Mutating a minibinder against dynein light chain

The target is dynein light chain from Panagrolaimus davidi. Its binding site combines an exposed beta-strand edge, a neighbouring helix and nearby loops. All structures and binding effects described here are computed, and none has been measured.

Target sequence: MPKLYKLSEVRDGANAMSNGAKTQMSGEKFESAVRIIFEAIKIHSYPEEREWLEMCSRIRNEMKKLYPGSWHCIAYETKFYSIVESTSGDYMTVKLDDLYIELFRSH

Starting binder, 91 residues: GKVEIEVLPNNELMILVEQEEEDEEDIDVNVTVSKGIVAVRATVPPGGKIPMVLDLDAFIAIAEAEEEEEESKTFNLDELMKLAEELAKKQ

Here is the predicted structure of the unmutated complex.
């Protein structure tokens, strides 16, 4: 069974620095994103394997429902060079052990 | 390694790059786009896996921005698998 995380752990992960980058969301948007990510991990990791693409898709789609725009989601478990840019300041990077999630809006 | 790219309903461009420990070379992912940006840029080593879900509208917008001087683009992974096989034949 893939590892699950508490809401507080996801929030803490979103406040951590990841690959030299830091979350730029705040307020209700930040809390909504944290909650959406928490639930997506829970939904798409039970009972056997983490459904990676479905997890990313859910995160992106749930954010888009609350905040119109072009949202993107990337997940990975190994450190590599990943650069995400958003001109809107809607960028969240979450670090949970060796799981990394990038959530951002380009438009 | 394995590369899967699909256009799905709800304007999703799904990209999965997955390598086995036995694979011999890194796989480079680019993307870029521009305007409101998107970027990405990753190198997937042997044993690595990176799933992505990007908003397809970002790519369509850049293709339709005639006034926007060639501001950017990039793509690759065989130009995102020939732009997801021409937008999945207009899904």
């Amino acid at each position: 069974m893939p590892k699950l995380y508490k809401l507080s752990e996801v929030r803490d992960g979103a406040n951590a620095m990841s690959n030299g980058a830091k979350t730029q969301m705040s307020g209700e948007k930040f809390e909504s994103a944290v909650r959406i990510i928490f639930e997506a991990i829970k939904i798409h990791s039970y009972p056997e394997e983490r459904e990676w693409l479905e997890m990313c898709s859910r995160i992106r789609n749930e954010m888009k429902k609350l905040y119109p725009g072009s949202w993107h989601c990337i997940a990975y478990e190994t450190k590599f060079y990943s650069i995400v840019e958003s001109t809107s300041g809607d960028y969240m990077t979450v670090k949970l052990d060796d799981l990394y999630i990038e959530l951002f809006r380009s438009h | 390694g394995k590369v899967e790219i699909e256009v799905l309903p709800n304007n999703e461009l799904m990209i999965l790059v997955e390598q086995e420990e036995e694979d011999e070379e890194d796989i480079d992912v680019n993307v870029t786009v521009s305007k409101g940006i998107v970027a990405v840029r990753a190198t997937v080593p042997p044993g690595g896996k990176i799933p992505m879900v990007l908003d397809l509208d970002a790519f369509i917008a850049i293709a339709e921005a005639e006034e926007e001087e060639e501001e950017s683009k990039t793509f690759n992974l065989d130009e995102l698998m020939k732009l997801a096989e021409e937008l999945a034949k207009k899904q």

At the start, the binder strand from Lys49 to Asp55 pairs with the target's backbone at Cys73 and Ala75. Its side chains meet target Trp52, Leu53 and Cys56 on one side and His72, Ile74 and Tyr76 on the other. Binder Glu12 and Asp55 form salt bridges with target Arg60, and Asp55 also reaches target Lys64. Each step mutates the running best, initially this binder.

1. The variant with glutamine in place of Asn11, threonine in place of Glu12, aspartate in place of Met14 and glutamine in place of Val53 shows far poorer predicted binding. It cannot be placed reliably on the target, so its contacts are unknown. The mutations remove the charge that pairs with target Arg60 and put polar groups where Met14 and Val53 cover target Leu53 and Cys56. Either change could hurt, but no single mutation can be blamed. The starting design stays.

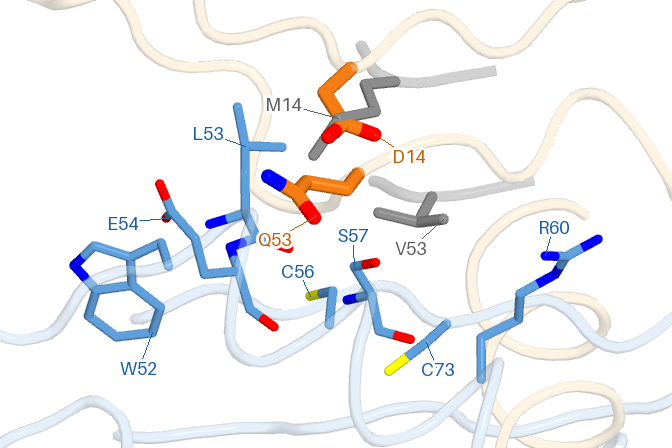
Glutamine in place of Val53 and aspartate in place of Met14, laid onto the earlier pose, with old side chains gray, new ones orange and target residues, including Leu53, Cys56 and Ser57, blue. Dashes in these pictures mark polar contacts in a single prediction; the description keeps to bonds found in a majority of the models.

2. With leucine in place of Glu12, the binder is predicted to bind more weakly than the running best. Glutamate forms hydrogen bonds with target Ser57 and Asn61 as well as its salt bridge with Arg60. Leucine still rests against that arginine but supplies none of these polar interactions, suggesting that packing alone is insufficient here. Glu12 is kept.

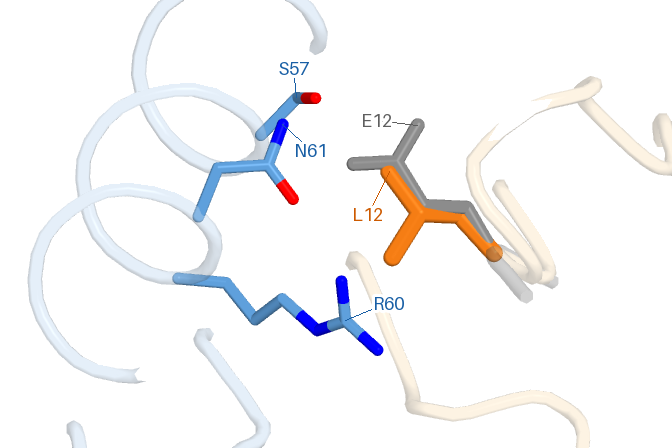
Leucine in place of Glu12, with target Ser57, Arg60 and Asn61.

3. If isoleucine is put in place of Lys49, binding is likely to be better. Both side chains lie against target Trp52, and binder Pro51 gains a contact with target Cys56. A branched, uncharged side chain may suit the tryptophan ring better in this setting. The variant becomes the running best.

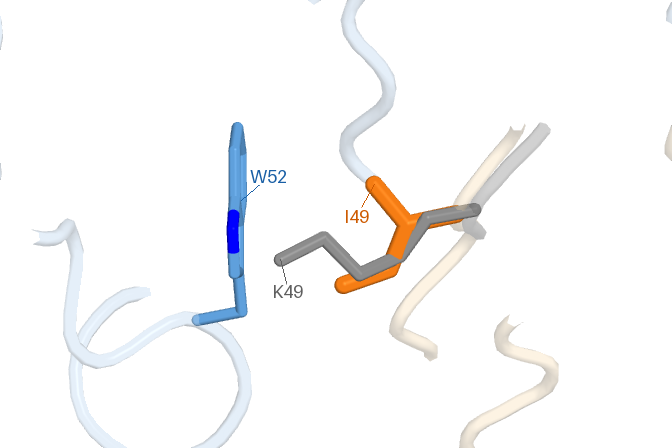
Isoleucine in place of Lys49, with target Trp52.

4. The takeaway for threonine in place of Asp55 is that predicted binding deteriorates. Threonine makes hydrogen bonds with target Arg60 and the backbone of target Trp71, but the salt bridges to Arg60 and Lys64 disappear. Beside these positive target residues, neutral hydrogen bonds seem a poor trade for a negative charge. Asp55 stays.

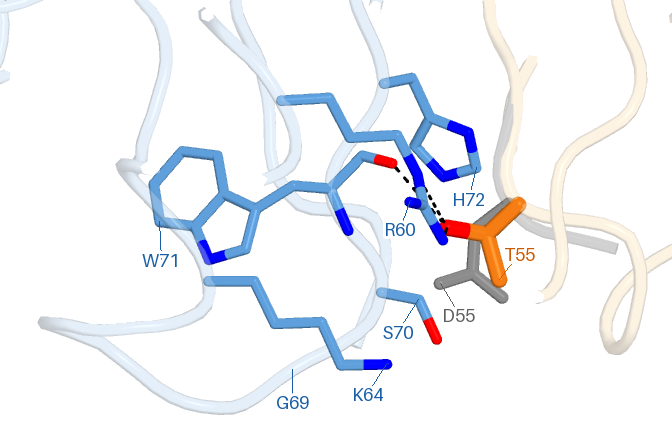
Threonine in place of Asp55, with target Arg60, Lys64, Ser70 and Trp71.

5. The variant with leucine in place of Pro51 shows better predicted binding and becomes the running best. Leucine keeps the contacts with target Trp52, Leu53 and Cys56 and the backbone bond to Ala75. Binder Ile49 gains a backbone bond to target Glu77, binder Glu21 forms a salt bridge with target Lys79, and binder Leu8 replaces Leu16 against target Leu53. Proline lacks an amide hydrogen and restricts the backbone, so leucine may allow more regular strand pairing while filling this hydrophobic patch.

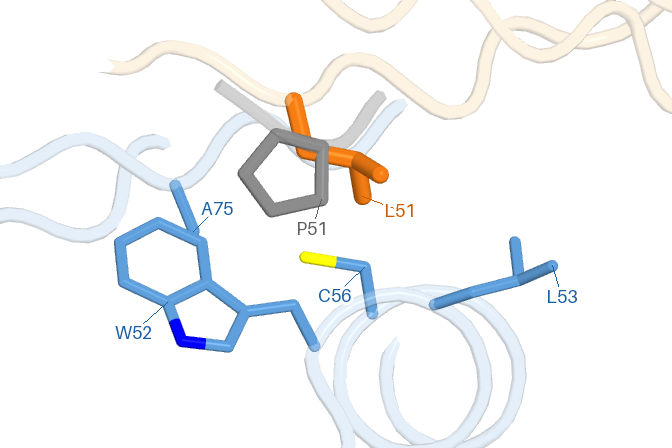
Leucine in place of Pro51, with target Trp52, Leu53, Cys56 and Ala75.

6. With threonine in place of Leu54, the binder is expected to bind more weakly than the running best. Both residues touch target His72, but the smaller, more polar threonine probably covers the ring less well. The salt bridge from binder Glu21 to target Lys79 also goes, though its importance is unclear. Leu54 is retained.

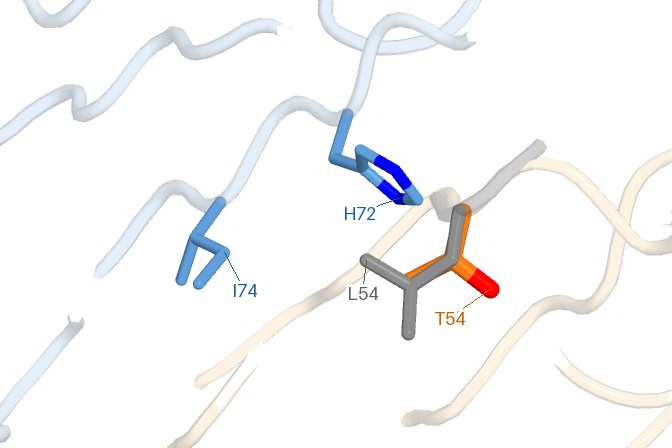
Threonine in place of Leu54, with target His72 and Ile74.

7. If leucine is put in place of Gln19, binding is likely to be comparable. This loop position has no lasting target contact with either side chain. Binder Glu21 again loses target Lys79, now without an evident cost, which suggests that this salt bridge matters little. The running best is unchanged.

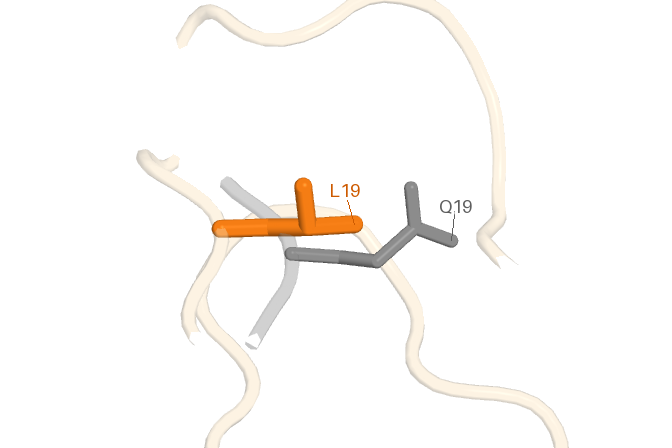
Leucine in place of Gln19, with no target residue close enough to draw.

8. For aspartate in place of Thr43, the prediction is that binding deteriorates. Threonine, on a binder strand, only grazes target Ser82, and aspartate finds no stable partner. The binder shifts, losing contacts from its Leu8, Asn10 and Glu12 to target Leu53, Arg60 and Ser57, respectively, while gaining others. The shift may account for the loss, but the local contacts do not explain it. Thr43 stays.

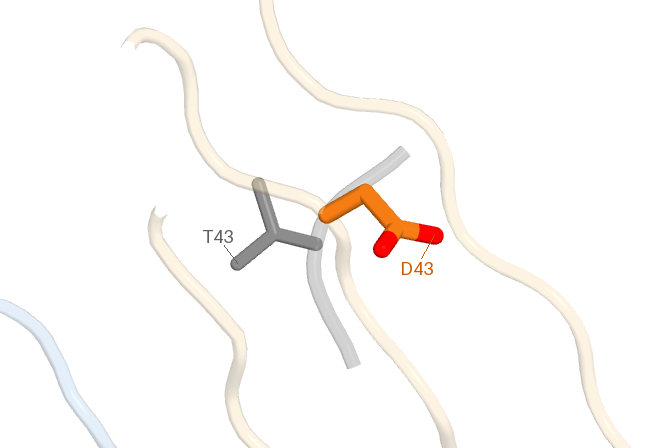
Aspartate in place of Thr43, with the old binder laid onto the new pose and no target residue near enough to show.

9. The variant with serine in place of Ile37, lysine in place of Ile49, proline in place of Ala58 and glutamate in place of Asp78 shows better predicted binding. Ser37 sits against target Thr87, whereas isoleucine only brushes target Ser106. Pro58, in a binder helix, turns a marginal contact with target His72 into steady packing. Lys49 keeps target Trp52 and the backbone bond to Glu77, and binder position 78 stays off the interface. The new packing may help, but no mutation is isolated. All four are carried forward, so isoleucine at 49 is evidently dispensable.

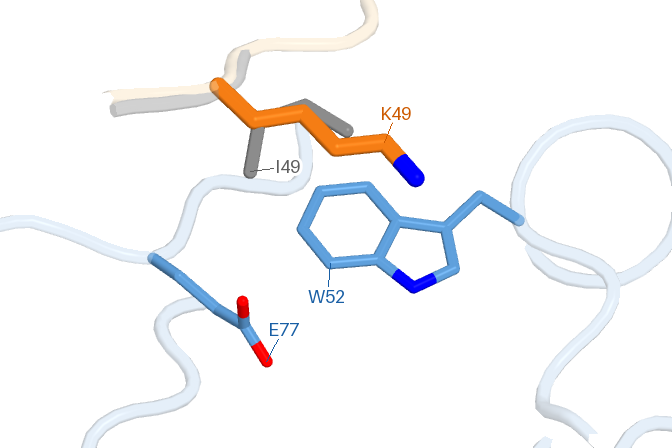
Lysine in place of Ile49, with target Trp52 and Glu77.

10. With methionine in place of Asp55, the binder is modelled as binding more weakly than the running best. Contacts with target Ser70 and His72 survive, but the salt bridges to Arg60 and Lys64 do not. Binder Asn10 and Glu12 also lose hydrogen bonds to target Arg60 and Asn61. As with threonine, the missing charge is the likely cause, and aspartate is kept.

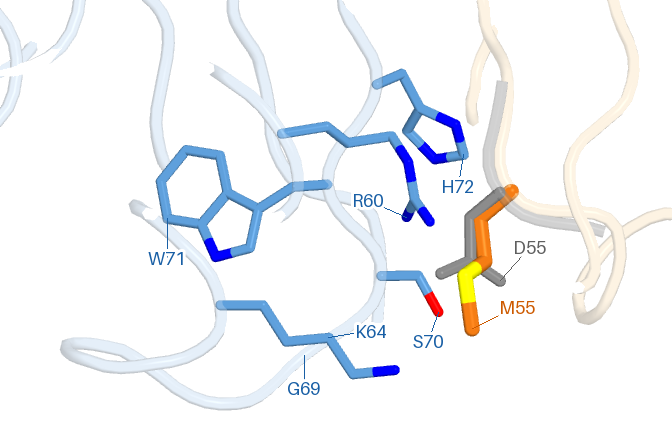
Methionine in place of Asp55, with target Arg60, Lys64, Ser70 and His72.

11. If alanine is put in place of Val7, binding is likely to be similar. Neither residue at this strand position engages the target, so shortening the side chain removes nothing from the interface. Val7 stays.

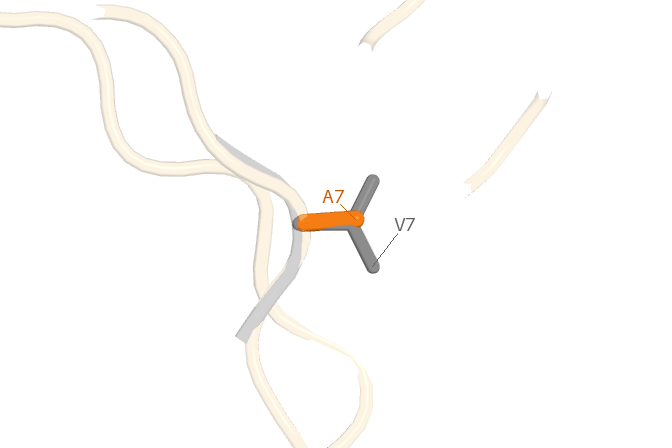
Alanine in place of Val7, with no target residue within drawing range.

12. The takeaway for aspartate in place of Val40 is that predicted binding deteriorates sharply. Valine, in a binder loop, lies against target Ile74. Aspartate still touches that hydrophobic residue and also comes close to target Glu102. Stripping water from a carboxylate is costly, and a neighbouring negative charge probably adds repulsion. Val40 is retained.

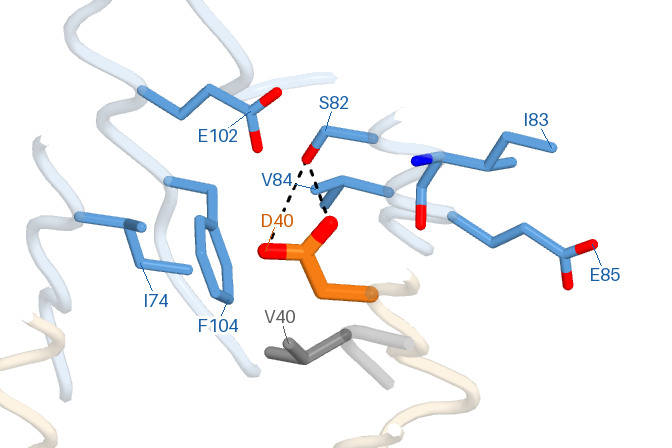
Aspartate in place of Val40, with target Ile74, Glu102 and Phe104 among the residues drawn.

13. The variant with valine in place of Ile5 shows essentially unchanged predicted binding. This conservative strand mutation has no steady target contact before or after. Binder Pro45 picks up target Tyr81 without clear benefit, and the running best stands.

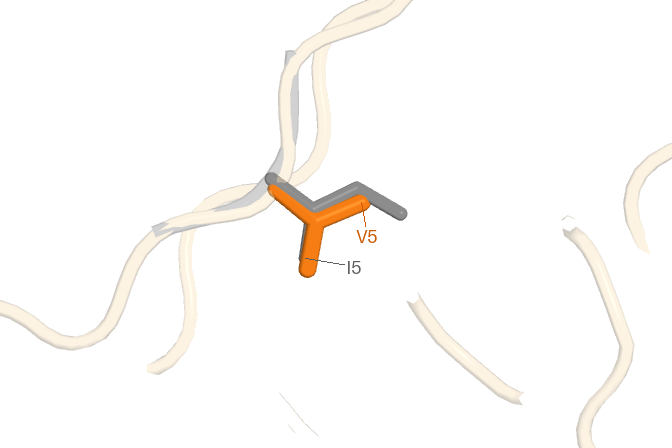
Valine in place of Ile5, with no target residue close enough to show.

14. With arginine in place of Lys90, the binder is predicted to bind about as strongly as the running best. The mutation preserves a positive charge near the chain's end, outside the interface. A backbone bond appears between binder Arg41 and target Glu85 with no apparent gain. Lys90 stays.

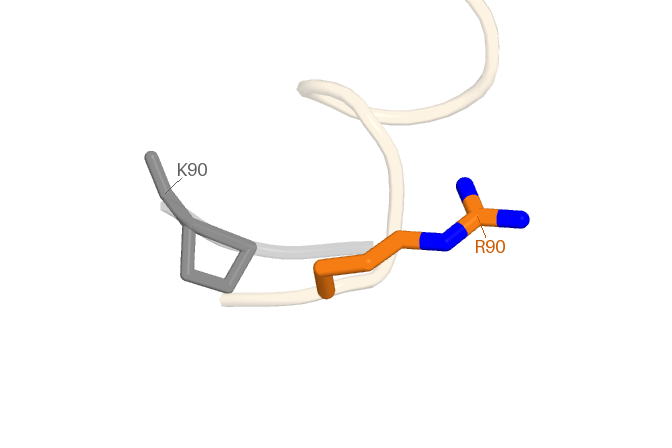
Arginine in place of Lys90, with no target residue near enough to draw.

15. If glutamate is put in place of Ala63, binding is likely to be comparable. This helix position has no stable target contact in either form, which may be why it tolerates a new charge. Binder Val38 gains a backbone bond to target Thr87, but the mutation is not carried forward.

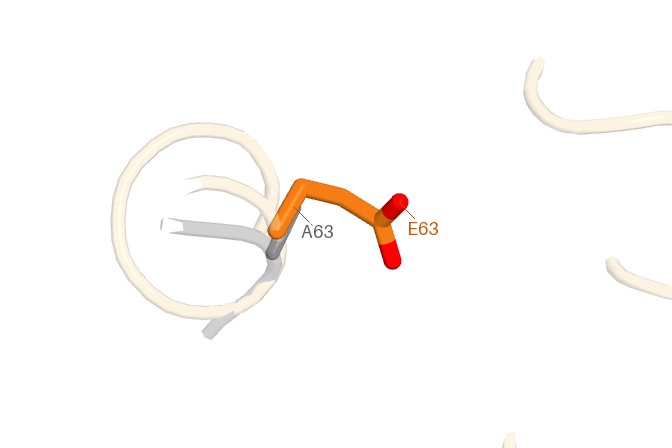
Glutamate in place of Ala63, with no target residue in range.

16. For alanine in place of Val40, glycine in place of Thr43, tyrosine in place of Leu54 and phenylalanine in place of Asp55, predicted binding deteriorates greatly. Ala40 no longer reaches target Ile74, and Phe55 leans on target Arg60 without the former salt bridges. Gly43 gains a backbone bond to target Tyr81, and Tyr54 touches target Phe104 as well as His72. The losses at 40 and 55 plausibly outweigh these gains, though the effects cannot be separated. None of the mutations is kept.

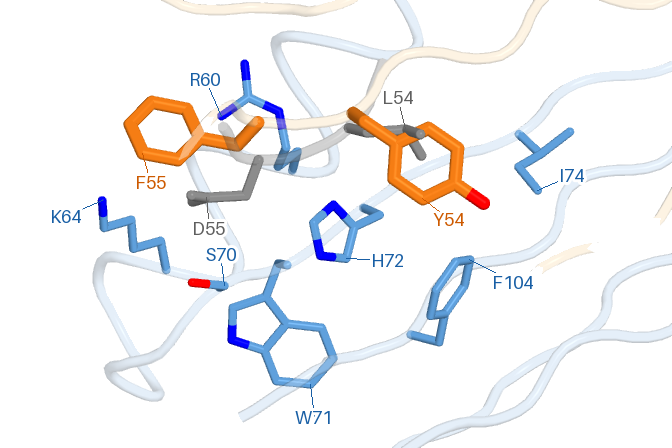
Phenylalanine in place of Asp55 and tyrosine in place of Leu54, with target Arg60, Lys64, His72 and Phe104.

17. The variant with glycine in place of Glu69 shows about the same computed binding. Neither loop residue holds a target contact. Binder Ala42 and Ile50 newly touch target Tyr81 to little effect, and Glu69 stays.

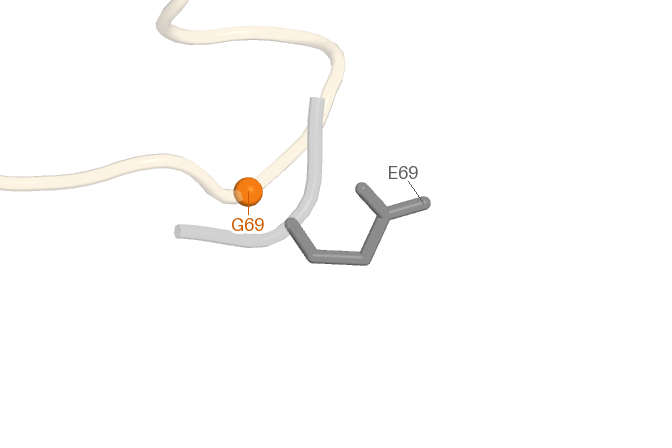
Glycine in place of Glu69, with no target residue close enough to appear.

18. With tryptophan in place of Phe75, the binder is expected to bind about as strongly as the running best. Neither aromatic ring engages the target from this loop. Elsewhere, binder Asp55 gains packing against target Arg60 while binder Val38 loses target Phe104. Phe75 is kept.

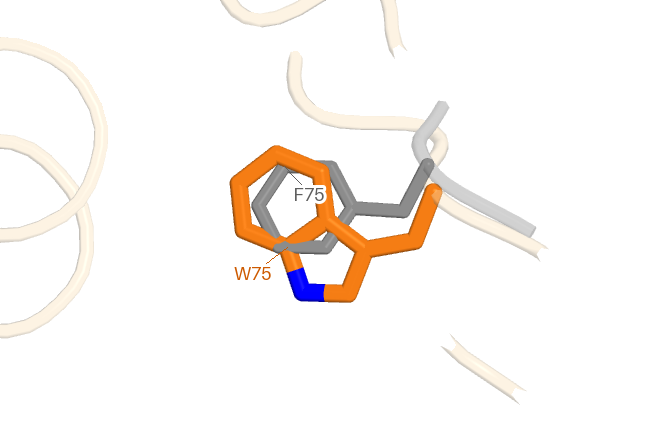
Tryptophan in place of Phe75, with no target residue near enough to show.

19. If phenylalanine is put in place of Leu54, binding is likely to be comparable. Phenylalanine covers target His72 as leucine does. Taken with the threonine result, this suggests that the position needs nonpolar bulk but gains nothing further from an aromatic ring. Leu54 stays.

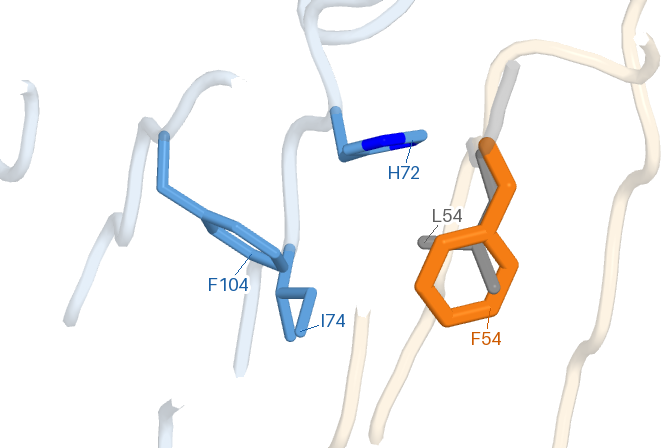
Phenylalanine in place of Leu54, with target His72, Ile74 and Phe104.

The overall best is the design from step 9, which has a confidently modelled interface and is predicted to bind far better than the start. It carries serine in place of Ile37, leucine in place of Pro51, proline in place of Ala58 and glutamate in place of Asp78, with position 49 back to lysine.

Final binder: GKVEIEVLPNNELMILVEQEEEDEEDIDVNVTVSKGSVAVRATVPPGGKILMVLDLDPFIAIAEAEEEEEESKTFNLEELMKLAEELAKKQ

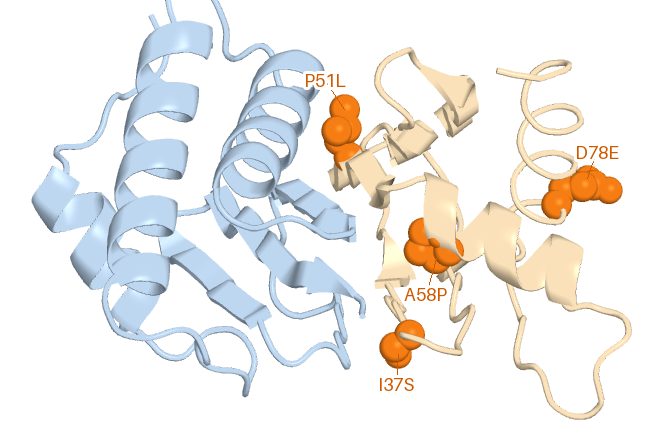
The final complex, with the target pale blue, the binder pale orange and side chains that differ from the start as orange spheres.

For this target, the predictions favor a binder strand paired with the backbone of target Cys73, Ala75 and Glu77. Along that strand, they favor leucine at 51 against target Trp52, Leu53 and Cys56, and leucine or phenylalanine at 54 against target His72. Position 49 can meet target Trp52 with isoleucine or lysine, although isoleucine does better in the only direct comparison. Binder Ile50, Met52 and Val53 complete the strand's packing, and Ser37 and Pro58 add contacts nearby, but none of these is tested alone.

The predictions also favor acidic residues at binder positions 12 and 55, facing the target's Arg60 and Lys64 patch, and a hydrophobic residue such as valine at 40, against target Ile74. They argue against neutralizing either acid, against proline at 51 or a small polar residue at 54, and against aspartate at 43 or, especially, at 40 beside target Glu102. Single mutations away from the interface leave predicted binding about where it is.